# Editing a minibinder against a Linum LEA-2 protein

A proline sits where a strand of the target gives way to a loop, facing an 84-residue minibinder. The target is a late embryogenesis abundant protein from Linum, containing a LEA-2 subgroup domain.

Target sequence: MAGMFFLILLFTAFRIKDPHVAVAGLTTTGPQSLRLSNGTAAVGNATVLADVKVRNPNAAAFRFGHGEATIYYGDTVVGEAATPPGRAKAGGTVHMSVAVEISGEKLSGVPQLREDVESGTLMMSCVTRIPGDVKIITKKHMVVKAICAVNYDYATGQVTAGRCAQYIIS

Starting binder: MRVEFHYDERGGAVWLEALDEDGDTLYAAQNPIRLDALSDEEKRRRAEAVWRFLERAAREVEASAENFRRVRERYRRIVRRLRA

The predicted pose of the binder on its target:
């Protein structure tokens, strides 16, 4: 019993584990201007600050390079940003603040926008891709992809992050 | 904890990083300006926006007043070079 428990502990501690990337929060900066006028005109560009967390459950550092964050409305890209590189220590979490400019022009070109404005909620998604590696005995390269729901509430002007799904691409 | 300011001249990326004493990242902030593709007027507008973003980020990590001033001064020098 004790020998098996010790082996299980060693296997768990040294197995390469998936880092976790999530959007923990979103705020708008500047004018609250994602509103439509006349149901067709998008406001000008808006800036959204994304609070991104990179959690490293591994026993070794997770070194990650420049990543990408892409905001979709339907199938349309309405915002793009780069994320900074970094080094998440073993068992640690890195917090990142990334500014994303959302294009009112691209947003207004999506046919379903009018219906979503009338319903009071605009549903978007944020796709984040972060390449990196973990070295315990050998180095493993991976791309952490996170897809998070992003909701804009026209009544309050607030942007919220919803649930995220995560995938590892090796 | 120390705060570093990074500028990648190849891509025009500017970002801030807070590190622990072992050199591991605690916090990072980036406003993704592609400065090499902008007119001089656009560079100025973006540089002001990036400064405001980095100033907010530096306050969030509670950077010391001296460390913040060094980061601010280095950033201002980069902006002046871009305007020239």
């Amino acid at each position: 019993m004790a020998g098996m428990f010790f082996l299980i502990l060693l296997f768990t501690a040294f197995r390469i584990k998936d880092p976790h990337v999530a959007v923990a929060g979103l705020t708008t900066t500047g004018p609250q201007s994602l509103r439509l006028s006349n149901g067709t005109a998008a406001v000008g560009n808006a800036t959204v600050l994304a609070d991104v967390k990179v959690r490293n459950p591994n026993a070794a550092a997770f070194r990650f390079g420049h990543g990408e964050a892409t905001i979709y409305y339907g199938d349309t890209v309405v915002g793009e940003a780069a994320t900074p590189p970094g080094r998440a220590k073993a068992g640690g979490t890195v917090h990142m603040s990334v500014a994303v400019e959302i294009s009112g022009e691209k947003l207004s070109g999506v046919p379903q926008l009018r219906e979503d404005v009338e319903s009071g909620t605009l549903m978007m998604s944020c796709v984040t891709r972060i390449p990196g590696d973990v070295k315990i005995i050998t180095k493993k390269h991976m791309v952490v992809k996170a897809i998070c729901a992003v909701n804009y509430d026209y009544a309050t002007g607030q942007v919220t992050a919803g649930r995220c799904a995560q995938y590892i691409i090796s | 904890m120390r705060v570093e300011f990074h500028y990648d001249e190849r891509g025009g990326a500017v970002w801030l990083e807070a590190l622990d004493e072992d050199g591991d990242t605690l916090y990072a902030a980036q406003n993704p300006i592609r400065l090499d593709a902008l007119s001089d007027e656009e560079k100025r507008r973006r540089a002001e926006a990036v400064w405001r973003f980095l100033e907010r980020a530096a306050r969030e990590v509670e950077a010391s007043a001296e460390n913040f001033r060094r980061v601010r001064e280095r950033y201002r020098r980069i902006v002046r070079r871009l305007r020239a």

Every structure and binding outcome here is computed rather than measured.

That proline is the target's Pro84. Beside it, the binder's third strand pairs backbone to backbone with target His95, Ser97 and Ala99. All edits are to the binder, and each design is compared with the baseline, the best design so far.

## Phe53→Tyr

Q: True or false: Phe53→Tyr would boost predicted affinity.

A: False; it stays about level. Phe53, on the binder's first helix, rests against target Leu49, Ser97 and Ala99. Tyrosine adds a hydroxyl, but this design cannot be placed reliably, so its contacts are unknown. The start remains the baseline.

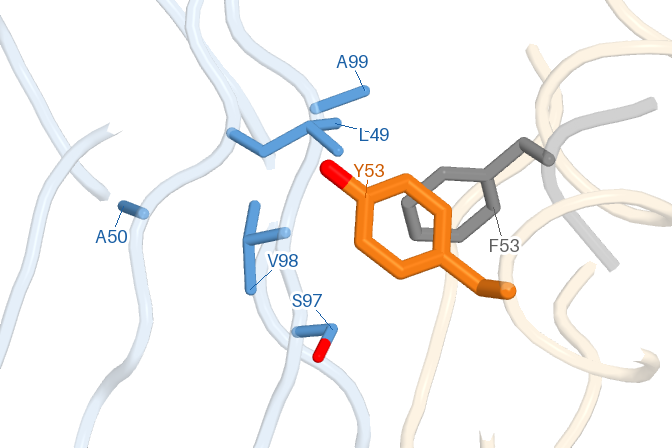
Phe53→Tyr overlaid on the earlier pose, with the old side chain gray, the new orange, and target residues including Leu49, Ser97 and Ala99 blue. The close-ups each come from a single predicted structure, whose polar contacts are dashed; the discussion ignores those that don't recur across predictions.

## Ala28→Asn

Q: Could Ala28→Asn weaken the modelled interaction?

A: Unlikely; it is predicted to strengthen it. On the third strand, alanine touches target Pro84 and pairs with the His95 and Ser97 backbone. Asparagine keeps all that, reaches target Met96 and hydrogen-bonds to the Pro85 backbone. A compact amide seems well suited to this spot, and the edit is carried forward.

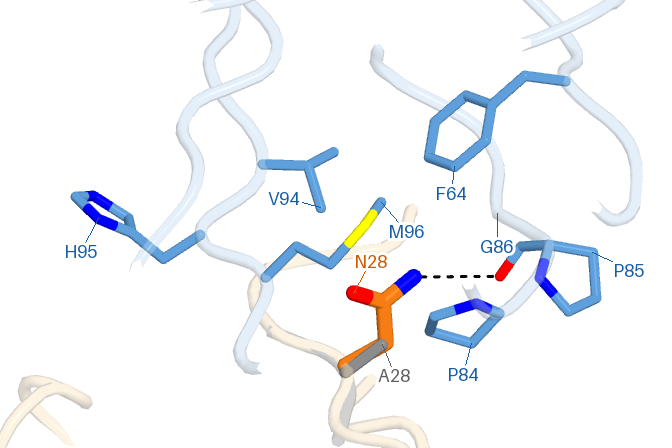
Ala28→Asn beside target Pro84, Pro85 and Met96.

## Asn28→Tyr

Q: Would swapping the baseline for the Asn28→Tyr design improve our hit?

A: No, it is a large predicted setback. No dependable pose emerges. The ring may be too bulky for the space asparagine occupies by target Pro84 and Met96.

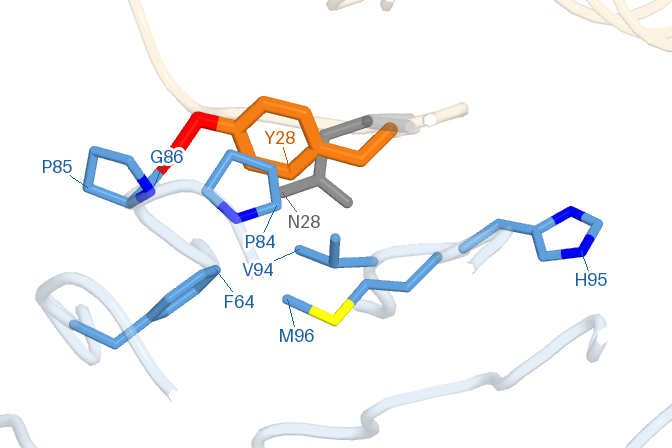
Asn28→Tyr beside target Phe64, Pro84 and Met96.

## Asp8→Trp, Gly23→Tyr and Thr25→Met

Q: What happens to computed affinity with Asp8→Trp, Gly23→Tyr and Thr25→Met?

A: It falls sharply, and the pose is uncertain. In the baseline, binder loop residue Thr25 hydrogen-bonds to the backbone of target Arg87, which methionine's side chain could not mimic. Binder Asp8 and Gly23 only graze target His66 and Arg87, respectively. Any of these enlargements could be responsible.

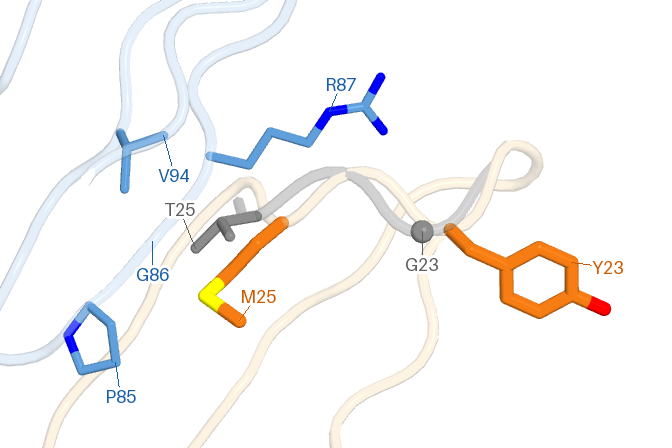
Thr25→Met and Gly23→Tyr near target Gly86, Arg87 and Val94.

## Asp20→Glu and Tyr27→Ile

Q: How does predicted affinity change with Asp20→Glu and Tyr27→Ile?

A: It drops steeply, with no trustworthy pose. Binder Tyr27 lies against target His95 and hydrogen-bonds to Ser97, while binder Asp20 sits at the fringe by target Lys89. Losing the ring and hydroxyl is a plausible cause, though neither edit is tested alone.

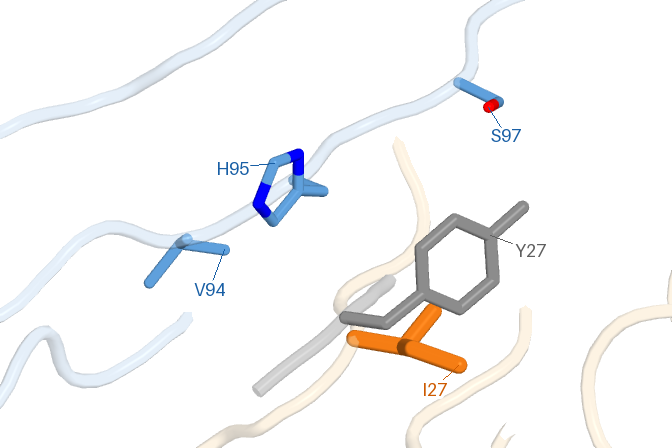
Tyr27→Ile overlaid on the earlier pose, by target Val94, His95 and Ser97.

## Phe5→Leu and Gly11→Arg

Q: Do Phe5→Leu and Gly11→Arg sacrifice predicted binding strength?

A: No, it improves greatly. Arginine reaches from a binder loop to target His66, where glycine makes no lasting contact. Position 5, on the first strand, has no stable target contact either way. Elsewhere, binder Pro32 gains target Ala99, and binder Arg46 loses its salt bridge to target Glu101. The credit cannot be divided, and both edits join the baseline.

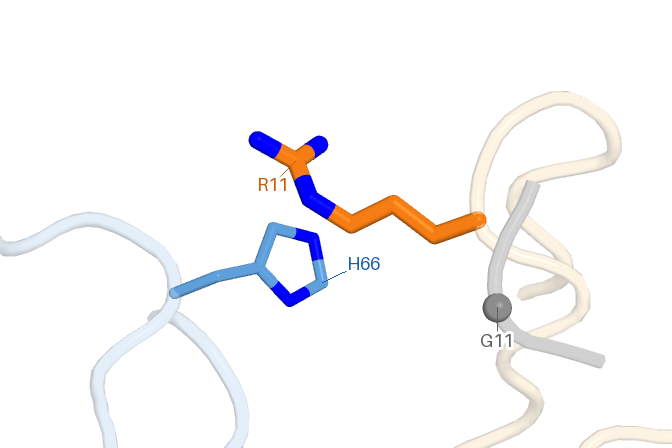
Gly11→Arg beside target His66.

## Phe53→Ile

Q: True or false: Phe53→Ile would raise expected affinity.

A: False; it goes down. Phenylalanine spans target Leu49, Ser97, Val98 and Ala99, whereas isoleucine only brushes Ser97. Binder Tyr27 also loses its packing against that serine. The shorter, branched side chain probably cannot cover this face of the sheet.

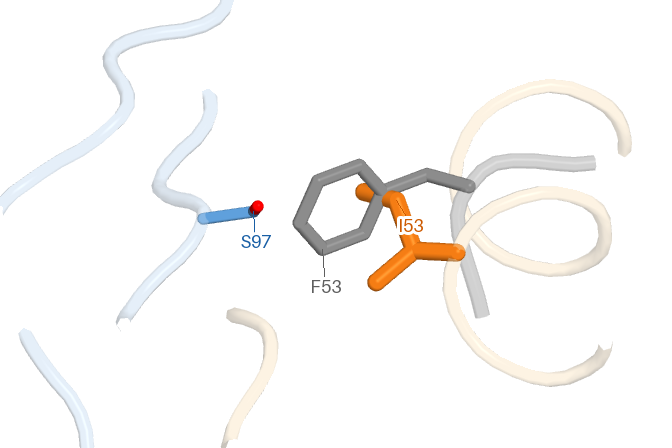
Phe53→Ile by target Ser97, with the old binder overlaid on the new pose.

## Arg11→Ser and Glu17→Phe

Q: Could Arg11→Ser with Glu17→Phe weaken the modelled interaction?

A: Yes, a large weakening is predicted. Serine gives up target His66 and merely skims Ala82. Phenylalanine, on the second strand, packs against target Pro84 and Pro85, where glutamate hardly engages the loop. Either the lost arginine contact outweighs this packing or the new ring may itself fit poorly.

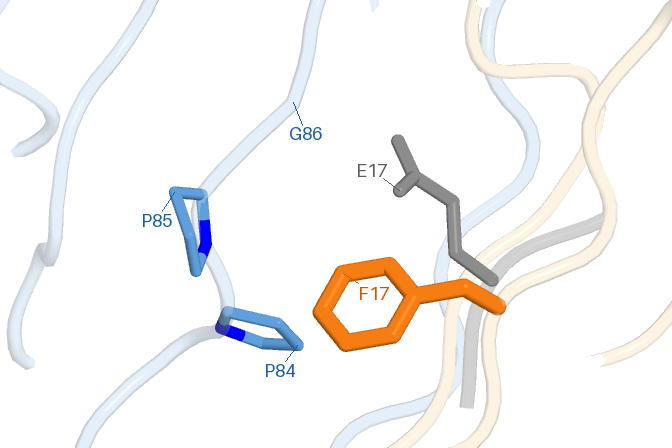
Glu17→Phe beside target Pro84, Pro85 and Gly86.

## Thr25→Val, Asn28→Ala and Pro32→Glu

Q: Would a design with Thr25→Val, Asn28→Ala and Pro32→Glu improve on the baseline?

A: No, the prediction is a major setback. Valine has threonine's shape without its hydroxyl, and the hydrogen bonds to target Arg87 disappear. Alanine loses target Met96 and the Pro85 bond. Glutamate trades proline's packing on target Ala81 and Ala99 for a glancing contact with Ala82. These losses probably add up.

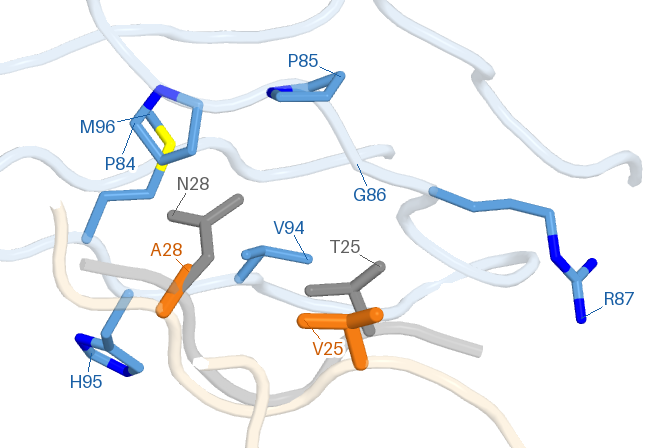
Asn28→Ala and Thr25→Val near target Pro85, Arg87 and Met96.

## Asp20→Ser, Asn28→Arg and Asn31→Asp

Q: What happens to expected affinity when Asp20→Ser, Asn28→Arg and Asn31→Asp are introduced?

A: It falls a long way, leaving the pose unresolved. Serine lacks the charge for Asp20's salt bridge to target Lys89, and arginine may overfill position 28. Binder Asn31 has only faint contact with target Ala99 to lose.

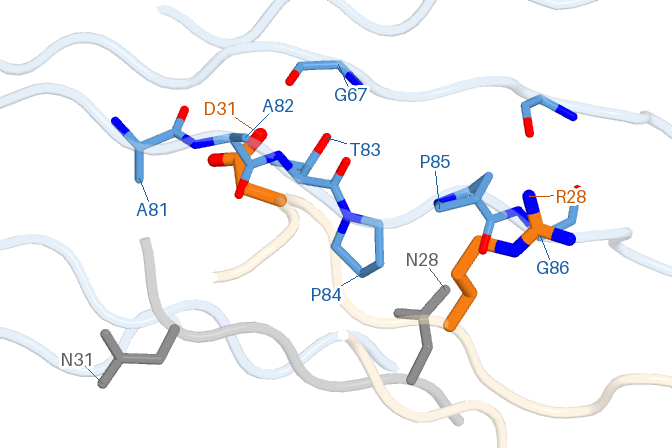
Asn28→Arg and Asn31→Asp overlaid on the earlier pose, near target Ala82, Pro84 and Pro85.

## Tyr27→Pro

Q: What change in predicted affinity results from Tyr27→Pro?

A: It falls heavily, and no reliable pose is found. The edit removes the ring lying on target His95 and Ser97. Proline also lacks a backbone NH and may distort the pairing strand.

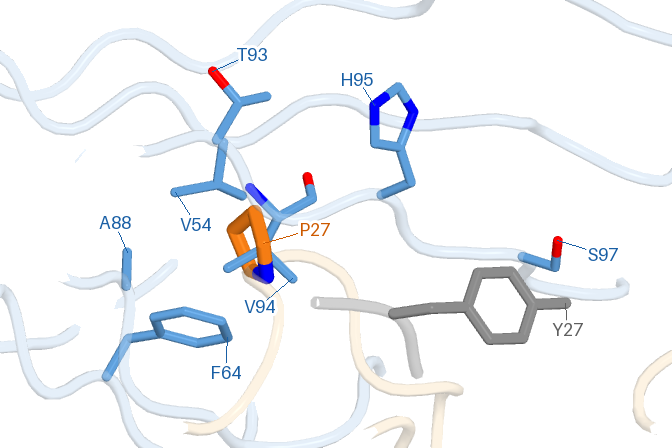
Tyr27→Pro overlaid on the earlier pose, near target Val94, His95 and Ser97.

## Asp24→Asn, Ala37→Gly and Phe68→Leu

Q: Do Asp24→Asn, Ala37→Gly and Phe68→Leu cost modelled binding strength?

A: No, it improves. Loop position 24 exchanges a salt bridge with target Arg87 for a hydrogen bond and still touches Lys89. Binder positions 37, in a loop, and 68, on the second helix, make no sustained target contact.

Elsewhere, binder Asp8 settles against target His66, binder Gln30 shifts to target Thr83 and the Ala82 backbone, and binder Asp20 loses its salt bridge. The gain may come from this broader adjustment. All three edits are carried forward.

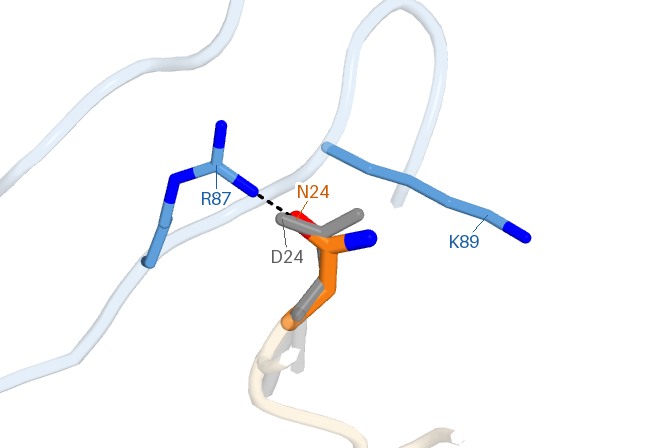
Asp24→Asn beside target Arg87 and Lys89.

## Asn28→Met

Q: True or false: Asn28→Met would boost computed affinity.

A: False; it goes far down. Methionine touches more of the target, adding Phe64 and Gly86, but forfeits the hydrogen bond to Pro85. Binder Asp8, Thr25 and Gln30 all lose some packing, suggesting that the longer side chain unsettles the surrounding fit.

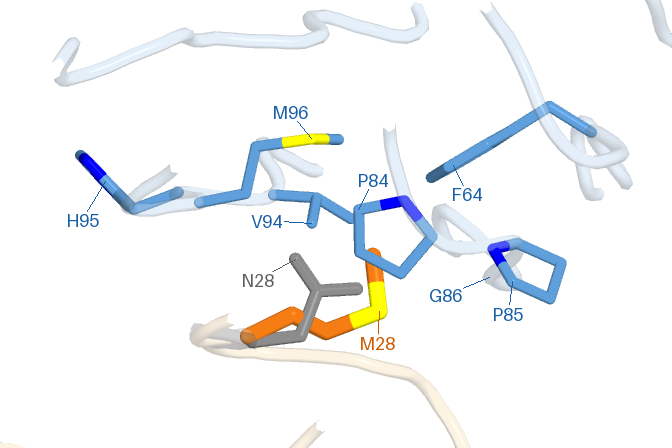
Asn28→Met among target Phe64, Pro84, Pro85 and Met96.

## Trp15→Gln and Asn24→Ala

Q: Could Trp15→Gln and Asn24→Ala weaken predicted binding?

A: Yes, likely by a lot. Tryptophan, on the second strand, covers target His66, Pro84 and Pro85; glutamine retains only Pro84. Alanine drops the hydrogen bond to target Arg87. New polar links from binder Arg11 and Asp20 apparently fail to compensate.

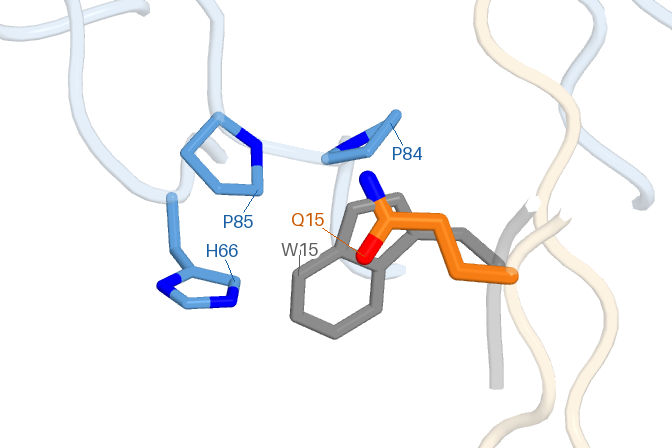
Trp15→Gln beside target His66, Pro84 and Pro85.

## Asp8→Gln, Trp15→Gln and Asn28→Trp

Q: Would adopting Asp8→Gln, Trp15→Gln and Asn28→Trp improve our hit?

A: No, a severe setback is predicted. Binder positions 8, 11 and 15 all lose their packing on target His66. The new Trp28 reaches target Thr83 and Val98 but loses the Pro85 hydrogen bond. Both losses plausibly contribute.

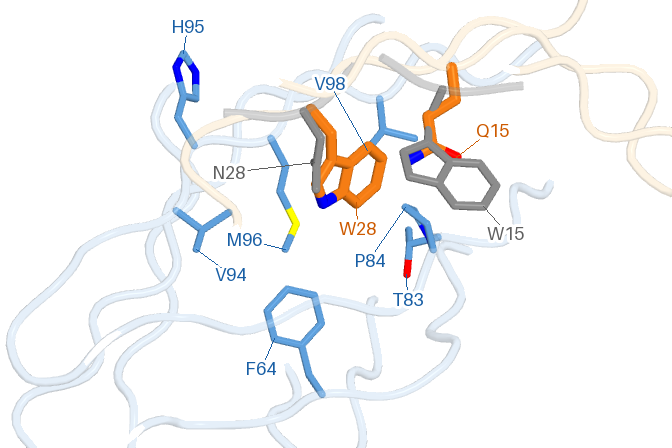
Asn28→Trp and Trp15→Gln near target Thr83, Pro84, Met96 and Val98.

## Asp20→Glu, Gln30→Phe and Arg34→Glu

Q: What happens to modelled affinity with Asp20→Glu, Gln30→Phe and Arg34→Glu?

A: It falls steeply. On the third strand, Phe30 loses glutamine's bond to the target's Ala82 backbone but packs on Ala82 and Val98. Binder Glu20 gains a salt bridge to target Lys89, binder Asn31 slips off target Ala99, and loop position 34 stays unengaged. These mixed changes do not explain so large a drop.

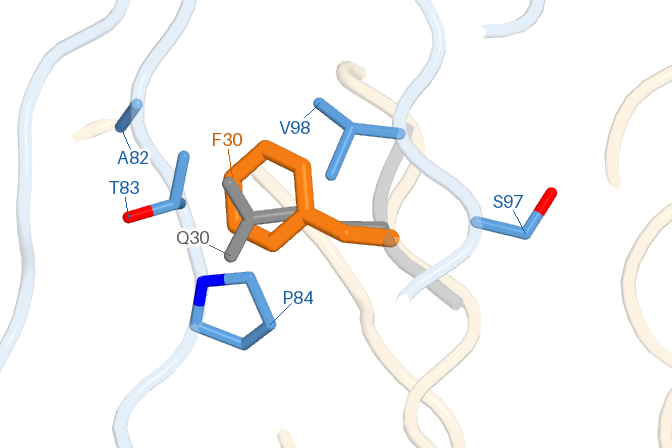
Gln30→Phe beside target Ala82, Thr83, Pro84 and Val98.

## Asn28→Ala and Gln30→Tyr

Q: How does predicted affinity respond to Asn28→Ala and Gln30→Tyr?

A: It holds about steady, and the baseline stays. Alanine again loses target Met96 and the Pro85 bond. Tyrosine gives up the bond to target Ala82 but packs against it and Val98, and strand pairing survives. Since asparagine beats alanine in the earlier single edit, tyrosine may be offsetting a loss.

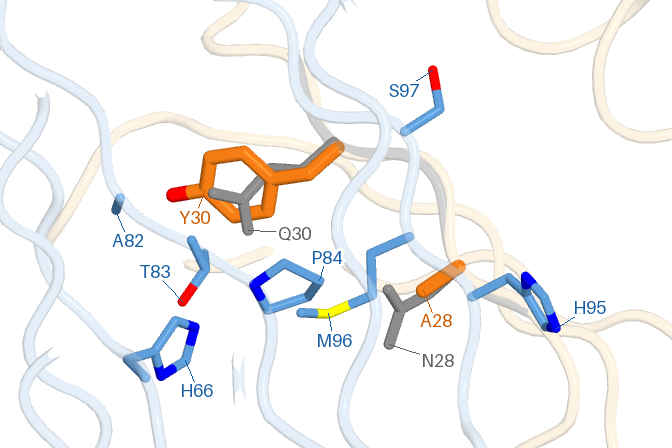
Gln30→Tyr and Asn28→Ala near target Ala82, Pro84 and Met96.

## What this target wants from a binder

The best design carries Phe5→Leu, Gly11→Arg, Asp24→Asn, Ala28→Asn, Ala37→Gly and Phe68→Leu. It ranks far above the start, with a confidently predicted interface.

Final binder: MRVELHYDERRGAVWLEALDEDGNTLYNAQNPIRLDGLSDEEKRRRAEAVWRFLERAAREVEASAENLRRVRERYRRIVRRLRA

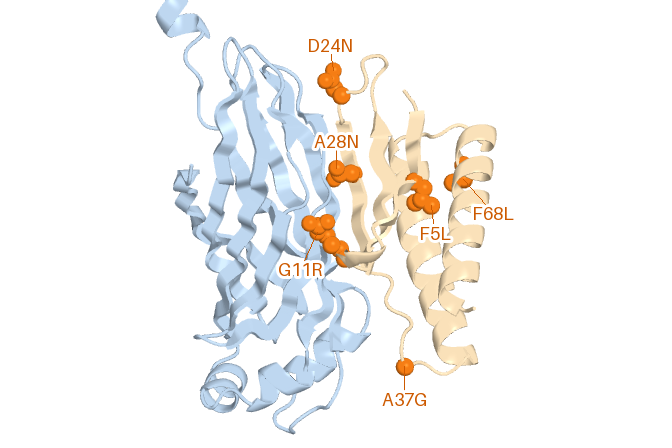
The final complex, with the target pale blue, the binder pale orange and side chains that differ from the start as orange spheres.

The predictions favor a binder strand whose residues 26, 28 and 30 pair with the backbone of target His95, Ser97 and Ala99. Position 28 does best with asparagine, small and able to hydrogen-bond to target Pro85. Position 30 suits glutamine, or tyrosine alongside Ala28, and position 53 prefers an aromatic ring.

Evidence from combined edits is less direct, but supports binder Trp15, Arg11 and Asp8 around target His66, binder Thr25 and Asn24 bonding to target Arg87, and binder Tyr27 over target His95 and Ser97.

The predictions disfavor long or bulky side chains at binder position 28, proline at 27, isoleucine at 53, and designs that abandon the target's His66 or Arg87. Touching more of the target does not by itself raise predicted affinity.